Q: The target is a bacterial 4'-phosphopantetheinyl transferase domain-containing protein: MVIEVFKFVVSPSDRTKVIHHVIESTIGSDYQLKKGLNGKPYLVTPDHQSQLSISHSGSLLGIAMSRDGEIGLDIEYHDQDRSIIKIAKRFFSRKEYQYILQSHNQSFAFYKLWTIKEALIKLQGERITRLQQFQLPNPQELIFPNAYLHHENFTYQGTWSMSVACHSPCQMTNHPIEVIN

The starting design is a 70-residue minibinder: MDLEDLFDDDDFLDYKFDKKGLAEDVREMYDRFAPDDDEDDIETFEEFMMLWFNVSEEAVELIVELLRRQ

A model of the two together, with the target as the first chain:
């Protein structure tokens, strides 16, 4: 499946307009944007297959679009002042914590696992209270049961992590970051 | 002040949390990760909430204060 990823610098008050613009430009105007049981946004379309996932962090809004079923997207800024080692010790598995401690760049390792967990939670339509159910069996490998994972870093006024989770093998098409005024 | 009043409707578009049941989710996470009101655990939970909810330090400090009053 092909996943199109869009990223925008946009004020909070304009996020909804940008989301609808991206949907219309990608799949046309015949859709409804709704929320599911746990508040997960989803699309109702004639093809019954087009879906989205939304993430924001700092000034960036990320939108992932798919024509081939459900997806989870998470983007996160690498905040150098965040107590990532304490968070990992408390909230991640022992294997994940050790992987972060032993990594050459602990920040990259932490935000990779964090955004993967967030993307998986979003893919499954779960709540944060299920965080501990989304542990990588081997943190060195992007493998989780019944899911396909993608992770990358990008630069925009600092370092960012982006992760995508889906139910089928997928290819990313990244659109350039756009500034909305 | 209710916990939900700290968030506007646009915050829920990301789907990191659901406005319905937000207070229950925050209570469950607090009880799990800061069960004895230990200050180090509380500080770590505040950092977690800032990361998870994209909220200010002031907001998470208020949330924790409300939780500890029980």
């Amino acid at each position: 499946m092909v996943i199109e990823v869009f990223k925008f610098v946009v004020s909070p008050s304009d996020r909804t307009k940008v989301i609808h613009h991206v949907i219309e430009s990608t799949i046309g105007s015949d859709y409804q944007l709704k929320k599911g049981l746990n508040g997960k946004p989803y699309l109702v379309t004639p093809d019954h297959q087009s879906q989205l996932s939304i993430s924001h962090s700092g000034s960036l809004l990320g939108i992932a679009m798919s024509r081939d079923g459900e997806i989870g997207l998470d983007i996160e800024y690498h905040d150098q002042d965040r107590s990532i080692i304490k968070i990992a010790k408390r909230f991640f598995s022992r294997k994940e914590y050790q992987y972060i401690l032993q990594s050459h760049n602990q920040s990259f390792a932490f935000y990779k696992l964090w955004t993967i967990k967030e993307a998986l939670i979003k893919l499954q339509g779960e709540r944060i209270t299920r965080l501990q159910q989304f542990q990588l069996p081997n943190p060195q490998e992007l493998i989780f049961p019944n899911a396909y994972l993608h992770h990358e870093n990008f630069t925009y006024q600092g370092t960012w992590s982006m992760s995508v989770a889906c139910h089928s093998p997928c290819q990313m098409t990244n659109h350039p970051i756009e500034v909305i005024n | 002040m209710d916990l939900e009043d700290l968030f506007d409707d646009d915050d829920f578009l990301d789907y990191k949390f659901d406005k319905k049941g937000l207070a229950e989710d925050v209570r469950e996470m607090y009880d799990r990760f800061a069960p004895d009101d230990d200050e180090d655990d509380i500080e770590t939970f505040e950092e977690f909430m800032m990361l998870w909810f994209n909220v200010s330090e002031e907001a998470v400090e208020l949330i924790v204060e409300l939780l500890r009053r029980q």

What is the site like?

A: The target offers a hydrophobic patch of Ile87, Phe91, Trp114, Ile128 and Leu131, bordered by basic Arg82, Lys86, Arg90 and Arg127, plus a strand carrying Ser55 and His56. All structures and binding outcomes here are computed predictions, not measurements. Each mutant is compared with the incumbent, the best design so far.

Q: How do F12I and R32F rate as a modification?

A: Very harmful to binding, most likely. In the binder's second helix, Arg32 hydrogen-bonds to the backbone of target Thr129, whereas Phe32 lies against target Arg90, Phe91 and Gln132. Ile12, in the first helix, makes fuller contact with target Lys35. Binder Glu47 loses its salt bridge to target Arg82, which may contribute, but neither substitution can be blamed alone.

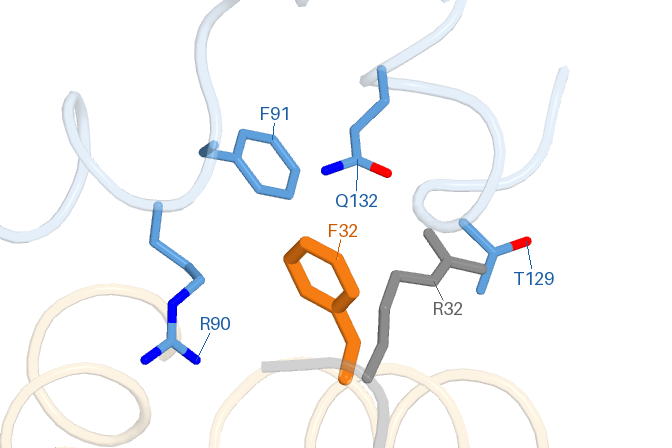
R32F is shown with the old side chain gray, the new one orange, and target Arg90, Phe91, Thr129 and Gln132 blue. In every panel, a dashed line is a polar contact in that particular model; the text counts only contacts that most of the models share.

Q: Would E28P with A34G leave binding unaffected?

A: No, predicted binding drops. Binder positions 25 and 28 both loosen their contact with target Thr129, although Gly34, in a loop, gains a backbone hydrogen bond to target Arg90. Proline lacks an amide hydrogen and may unsettle the second helix.

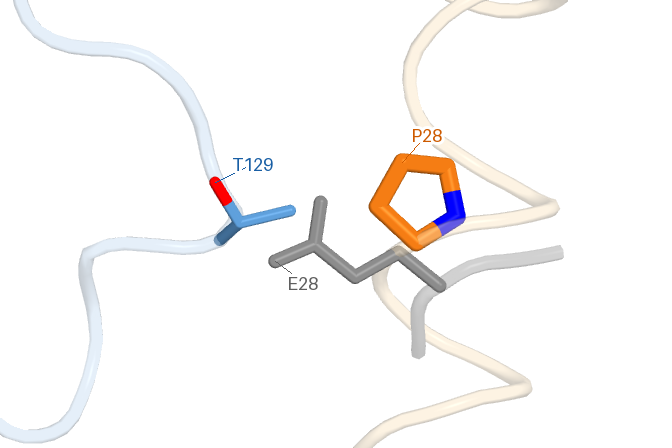
E28P is shown beside target Thr129.

Q: Is complex formation favoured or disfavoured by Y15G with E28Q?

A: Favoured, by prediction, and this mutant becomes the incumbent. The binder's loop residue Tyr15 rests against target Gly39, Lys40, Pro41 and Lys122; glycine gives up nearly all of that. Meanwhile, binder Asp18 reaches target Gly39, and binder Asp14 meets target Ile54, shedding both a repulsion from target Asp74 and a salt bridge to Lys122. Gln28 keeps the binder's contact with target Thr129. A more flexible loop may settle better, though the charge removed at position 28 could also matter.

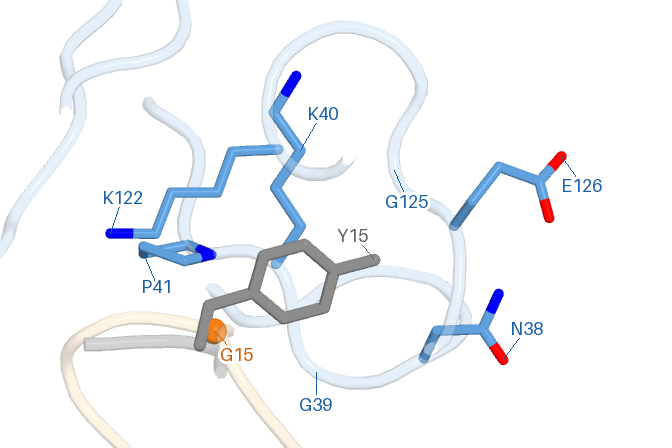
Y15G is shown with target Gly39, Lys40, Pro41, Lys122 and Glu126.

Q: Consider D18N with N54K. Do they raise, lower or preserve binding?

A: They are predicted to lower it. Both are binder loop positions. Asn18 loses the aspartate's contacts with target Asn38 and Gly39, while position 54 goes from grazing target His56 to lying against Asp81, Arg82 and Ser83. The binder sits differently altogether, so the loss is hard to localise.

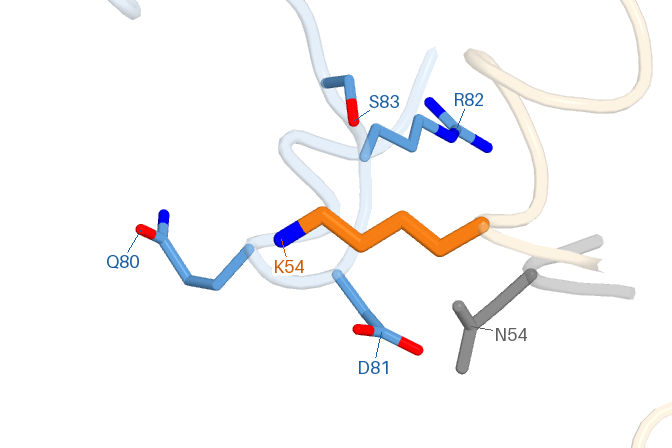
N54K is shown near target Asp81, Arg82 and Ser83, with the old binder laid onto the new pose.

Q: Will L13P with F48W let the binder engage more strongly?

A: No, less strongly in the model. Proline in the first helix loses Leu13's contact with target Arg15. In the third helix, Trp48 keeps target Phe91, Trp114 and Leu131 but loses Ile128. The binder shifts, and its Asp14 lets go of the backbone of target His56. Either a distorted helix or an oversized ring could be responsible.

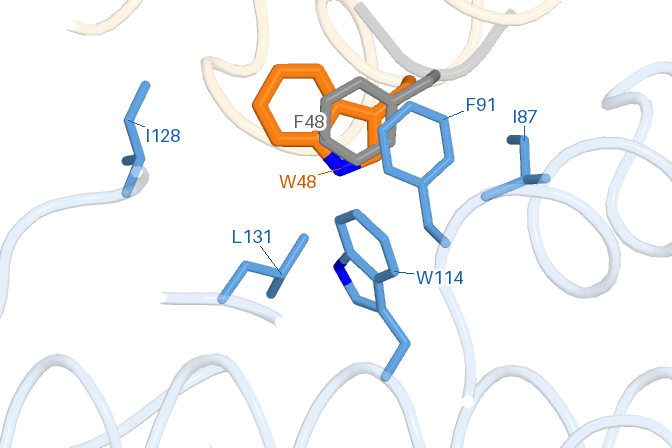
F48W is shown among target Phe91, Trp114, Ile128 and Leu131.

Q: How would you rate D10E with W52Y?

A: Beneficial, most likely, and both carry forward into the new incumbent. The longer Glu10, in the first helix, rests on target Pro12, which aspartate only brushes. Tyr52, in the third, retains tryptophan's contacts with target Trp114, Glu118 and Ile128, giving up Ile121. A smaller ring with a hydroxyl may suit this partly charged spot, but the credit belongs to the pair.

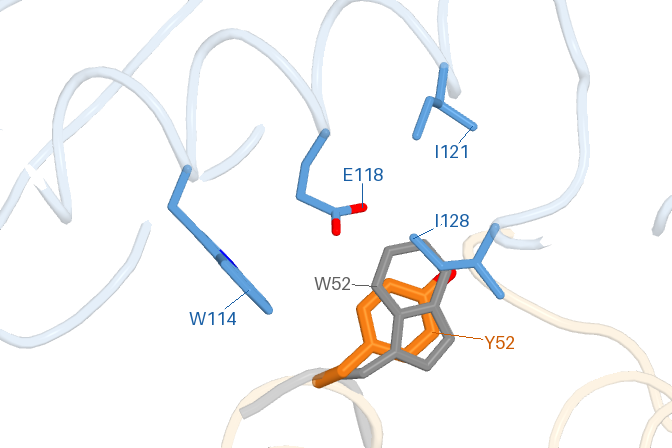
W52Y is shown with target Trp114, Glu118, Ile121 and Ile128.

Q: Is it true that M29L with F33Y would leave binding unaffected?

A: Yes, predicted binding is essentially unaffected, so the incumbent stays. In the second helix, Leu29 keeps target Ile128 and trades Leu131 for Thr129. Tyr33 stays on target Arg90, exchanges Ile87 for Phe91 and hydrogen-bonds to Gln132. Binder Arg32 loses its hold on target Arg90 and Leu131, so gains and losses may cancel.

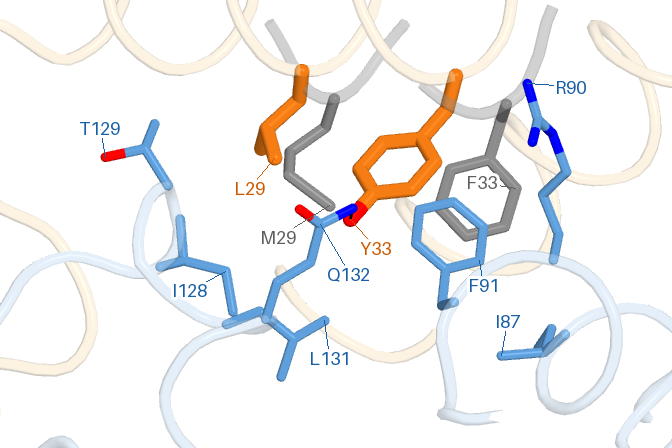
F33Y and M29L are shown with target Arg90, Phe91, Ile128, Thr129 and Gln132.

Q: Does D14E with F33Y favour or disfavour the complex?

A: Neither; modelled formation is about the same, and the pair is not kept. Binder Glu14 preserves aspartate's hydrogen bonds to target His56 and adds one to Ser55. It gains a salt bridge to target Lys122 but also approaches Asp74, perhaps offsetting attraction with repulsion. Binder Tyr33 again bonds to target Gln132.

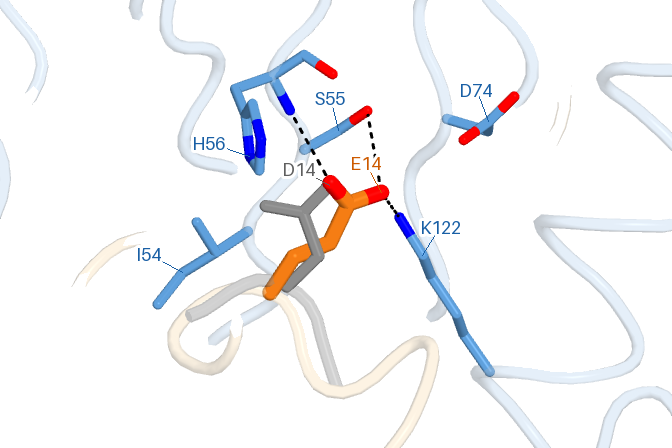
D14E is shown with target Ser55, His56, Asp74 and Lys122.

Q: Take R32M with D40E. Is binding raised, lowered or preserved?

A: Preserved, by prediction, leaving the incumbent in place. Binder Met32 gives up arginine's hydrogen bond to the backbone of target Arg90, but keeps Leu131 and adds Phe91, plausibly a fair exchange for a flexible hydrophobic chain. In the third helix, either acid at position 40 pairs with target Lys86.

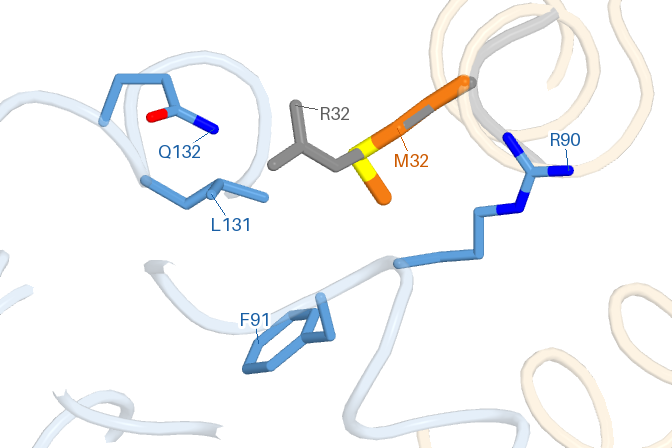
R32M is shown beside target Arg90, Phe91 and Leu131.

Q: Will F33L with E47R make the binder engage more strongly?

A: No, far less strongly, the prediction says. Glu47, in the third helix, forms a salt bridge with target Arg82 and touches Ile87; arginine abandons both and pairs with target Asp81. Binder Leu33 also leaves Ile87, meeting target Phe91 instead. A positive charge along this basic rim is a plausible cost, as is the missing aromatic ring.

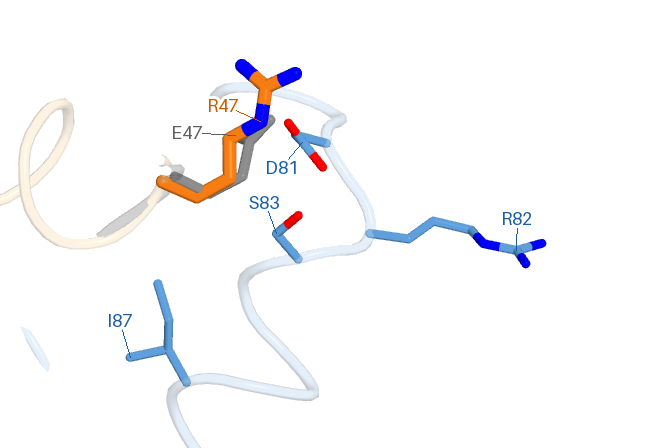
E47R is shown with target Asp81, Arg82, Ser83 and Ile87.

Q: How does F33M with Y52W rate?

A: Very harmful, most likely. Binder Met33 loses target Ile87 and Arg90 and only skims Thr129. The binder shifts, and its restored Trp52 leaves target Glu118 and Ile128 for Glu76, Arg82, Ile87 and Phe110, still touching Trp114. Earlier incumbents hold tryptophan in the original spot, so its size alone cannot explain this.

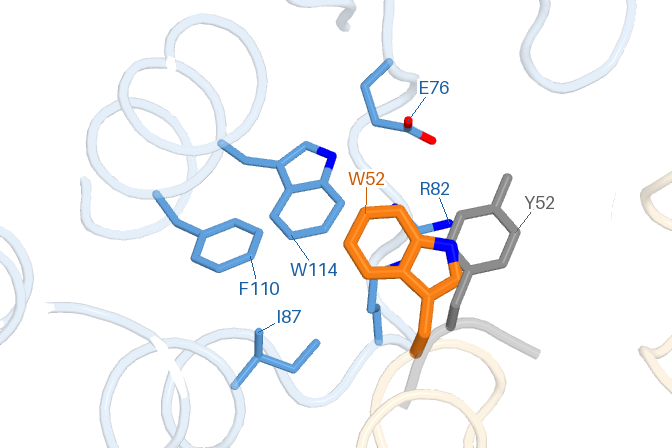
Y52W is shown near target Glu76, Arg82, Phe110 and Trp114, with the old binder laid onto the new pose.

Q: Would binding be unaffected by G21S with N54I?

A: No, it is expected to drop sharply. In the binder's loops, Ser21 keeps glycine's backbone hydrogen bond to target Arg127, and Ile54 sits more closely on target His56 than asparagine does. Binder Glu10 and Lys16 lose target Pro12 and Lys122, respectively, but the contacts do not explain so large a fall.

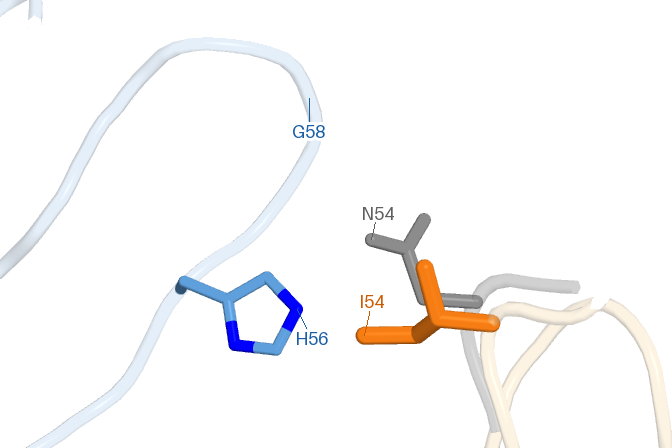
N54I is shown beside target His56 and Gly58.

Q: Is the complex favoured or disfavoured by D11I with D14N?

A: Strongly disfavoured in the model. Position 11, in the first helix, has little target contact before or after. Binder Asp14, however, lies along target Ile54, Ser55 and His56, bonding to the histidine's backbone and side chain, while Asn14 makes only a backbone hydrogen bond to it. Since glutamate is tolerated here, the carboxylate probably matters, though Ile11 may share the blame.

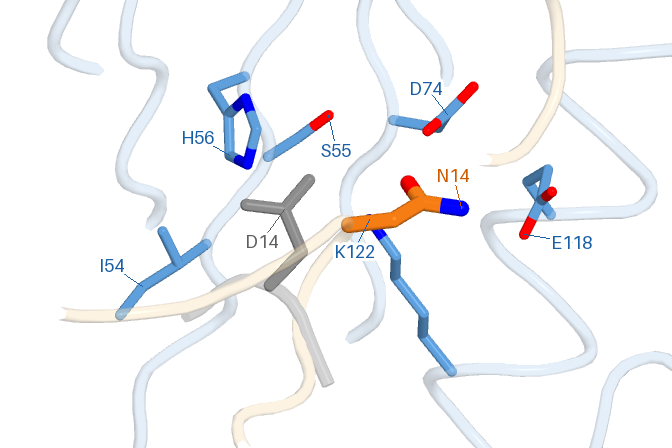
D14N is shown with target Ile54, Ser55, His56 and Lys122.

Q: Consider F33N with N54P. Do they raise, lower or preserve binding?

A: They lower predicted binding. Binder Asn33 keeps target Arg90 and swaps Ile87 for Phe91, while binder Pro54 settles on target His56. A small polar side chain probably covers the hydrophobic patch less well than a ring, and proline may constrain the loop.

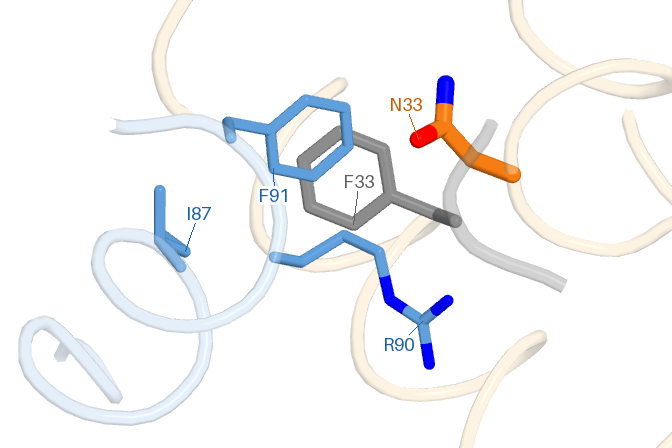
F33N is shown with target Ile87, Arg90 and Phe91.

Q: Will M29E with R32F strengthen engagement?

A: No, it is predicted to be far weaker. In the incumbent, Met29 covers target Ile128 and Leu131, and Arg32 bonds to the backbone of target Arg90. The mutant cannot be placed reliably, so its contacts are unknown. Burying a charge against hydrophobic residues would be costly, and Phe32 also features in an earlier large loss.

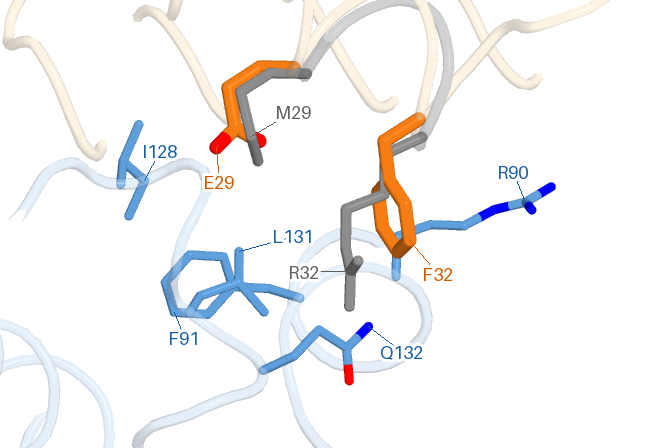
M29E and R32F are shown near target Arg90, Ile128 and Leu131, with the mutant laid onto the earlier design's pose.

Q: How would you rate L13Q with Q28V?

A: Harmful, most likely. Binder Leu13 lies against target Arg15 and Ile19, whereas glutamine finds no lasting partner. Binder Val28 still touches target Thr129. The lost hydrophobic contact may explain the drop, along with valine's poorer fit to a helix.

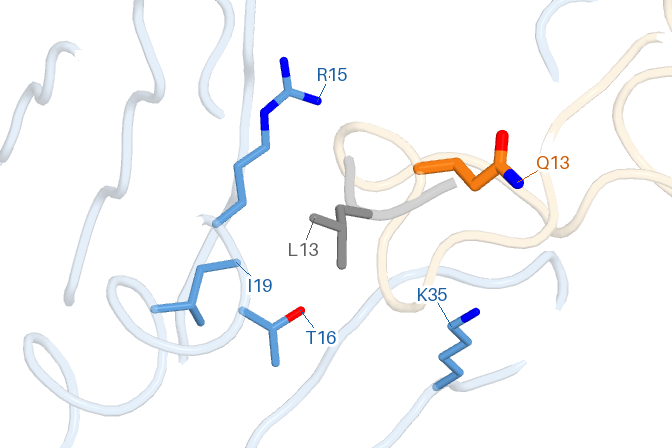
L13Q is shown with target Arg15, Thr16, Ile19 and Lys35.

Q: Which design comes out best?

A: The one carrying D10E, Y15G, E28Q and W52Y, which has a confidently modelled interface and is predicted to bind far better than the start: MDLEDLFDDEDFLDGKFDKKGLAEDVRQMYDRFAPDDDEDDIETFEEFMMLYFNVSEEAVELIVELLRRQ

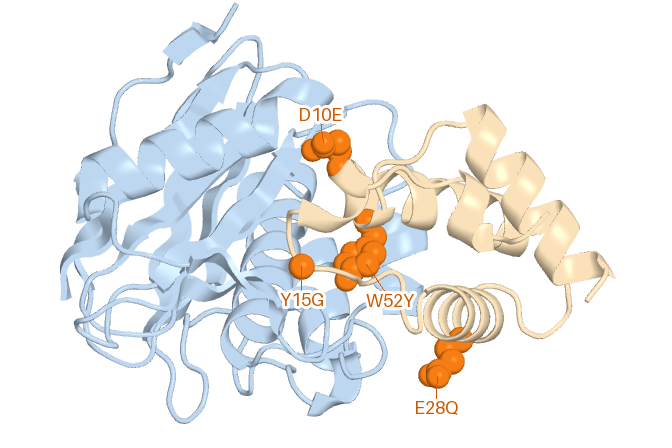
The whole final complex is shown with the target pale blue, the binder pale orange and the side chains that differ from the start as orange spheres.

Q: What does this target want from a binder?

A: The predictions favour a hydrophobic centre, with binder Met29, Phe33, Phe48, Leu51 and Tyr52 covering the patch around target Ile87, Phe91, Trp114 and Ile128. Position 29 accepts methionine or leucine, and position 33 does best with phenylalanine or tyrosine. Around them, binder Asp25, Asp40, Asp41 and Glu47 pair with target Arg127, Lys86, Arg90 and Arg82, respectively. Near the binder's N-terminus, the favoured arrangement is Glu10, a hydrophobic Leu13, an acid at 14 facing target His56, and a small Gly15.

Because the substitutions come in pairs, individual preferences are inferences. With that caution, the predictions argue against charge at binder position 29, phenylalanine at 32, a positive charge at 47, extra bulk at 48, proline in the contacting helices, and replacing Asn54 with lysine, isoleucine or proline.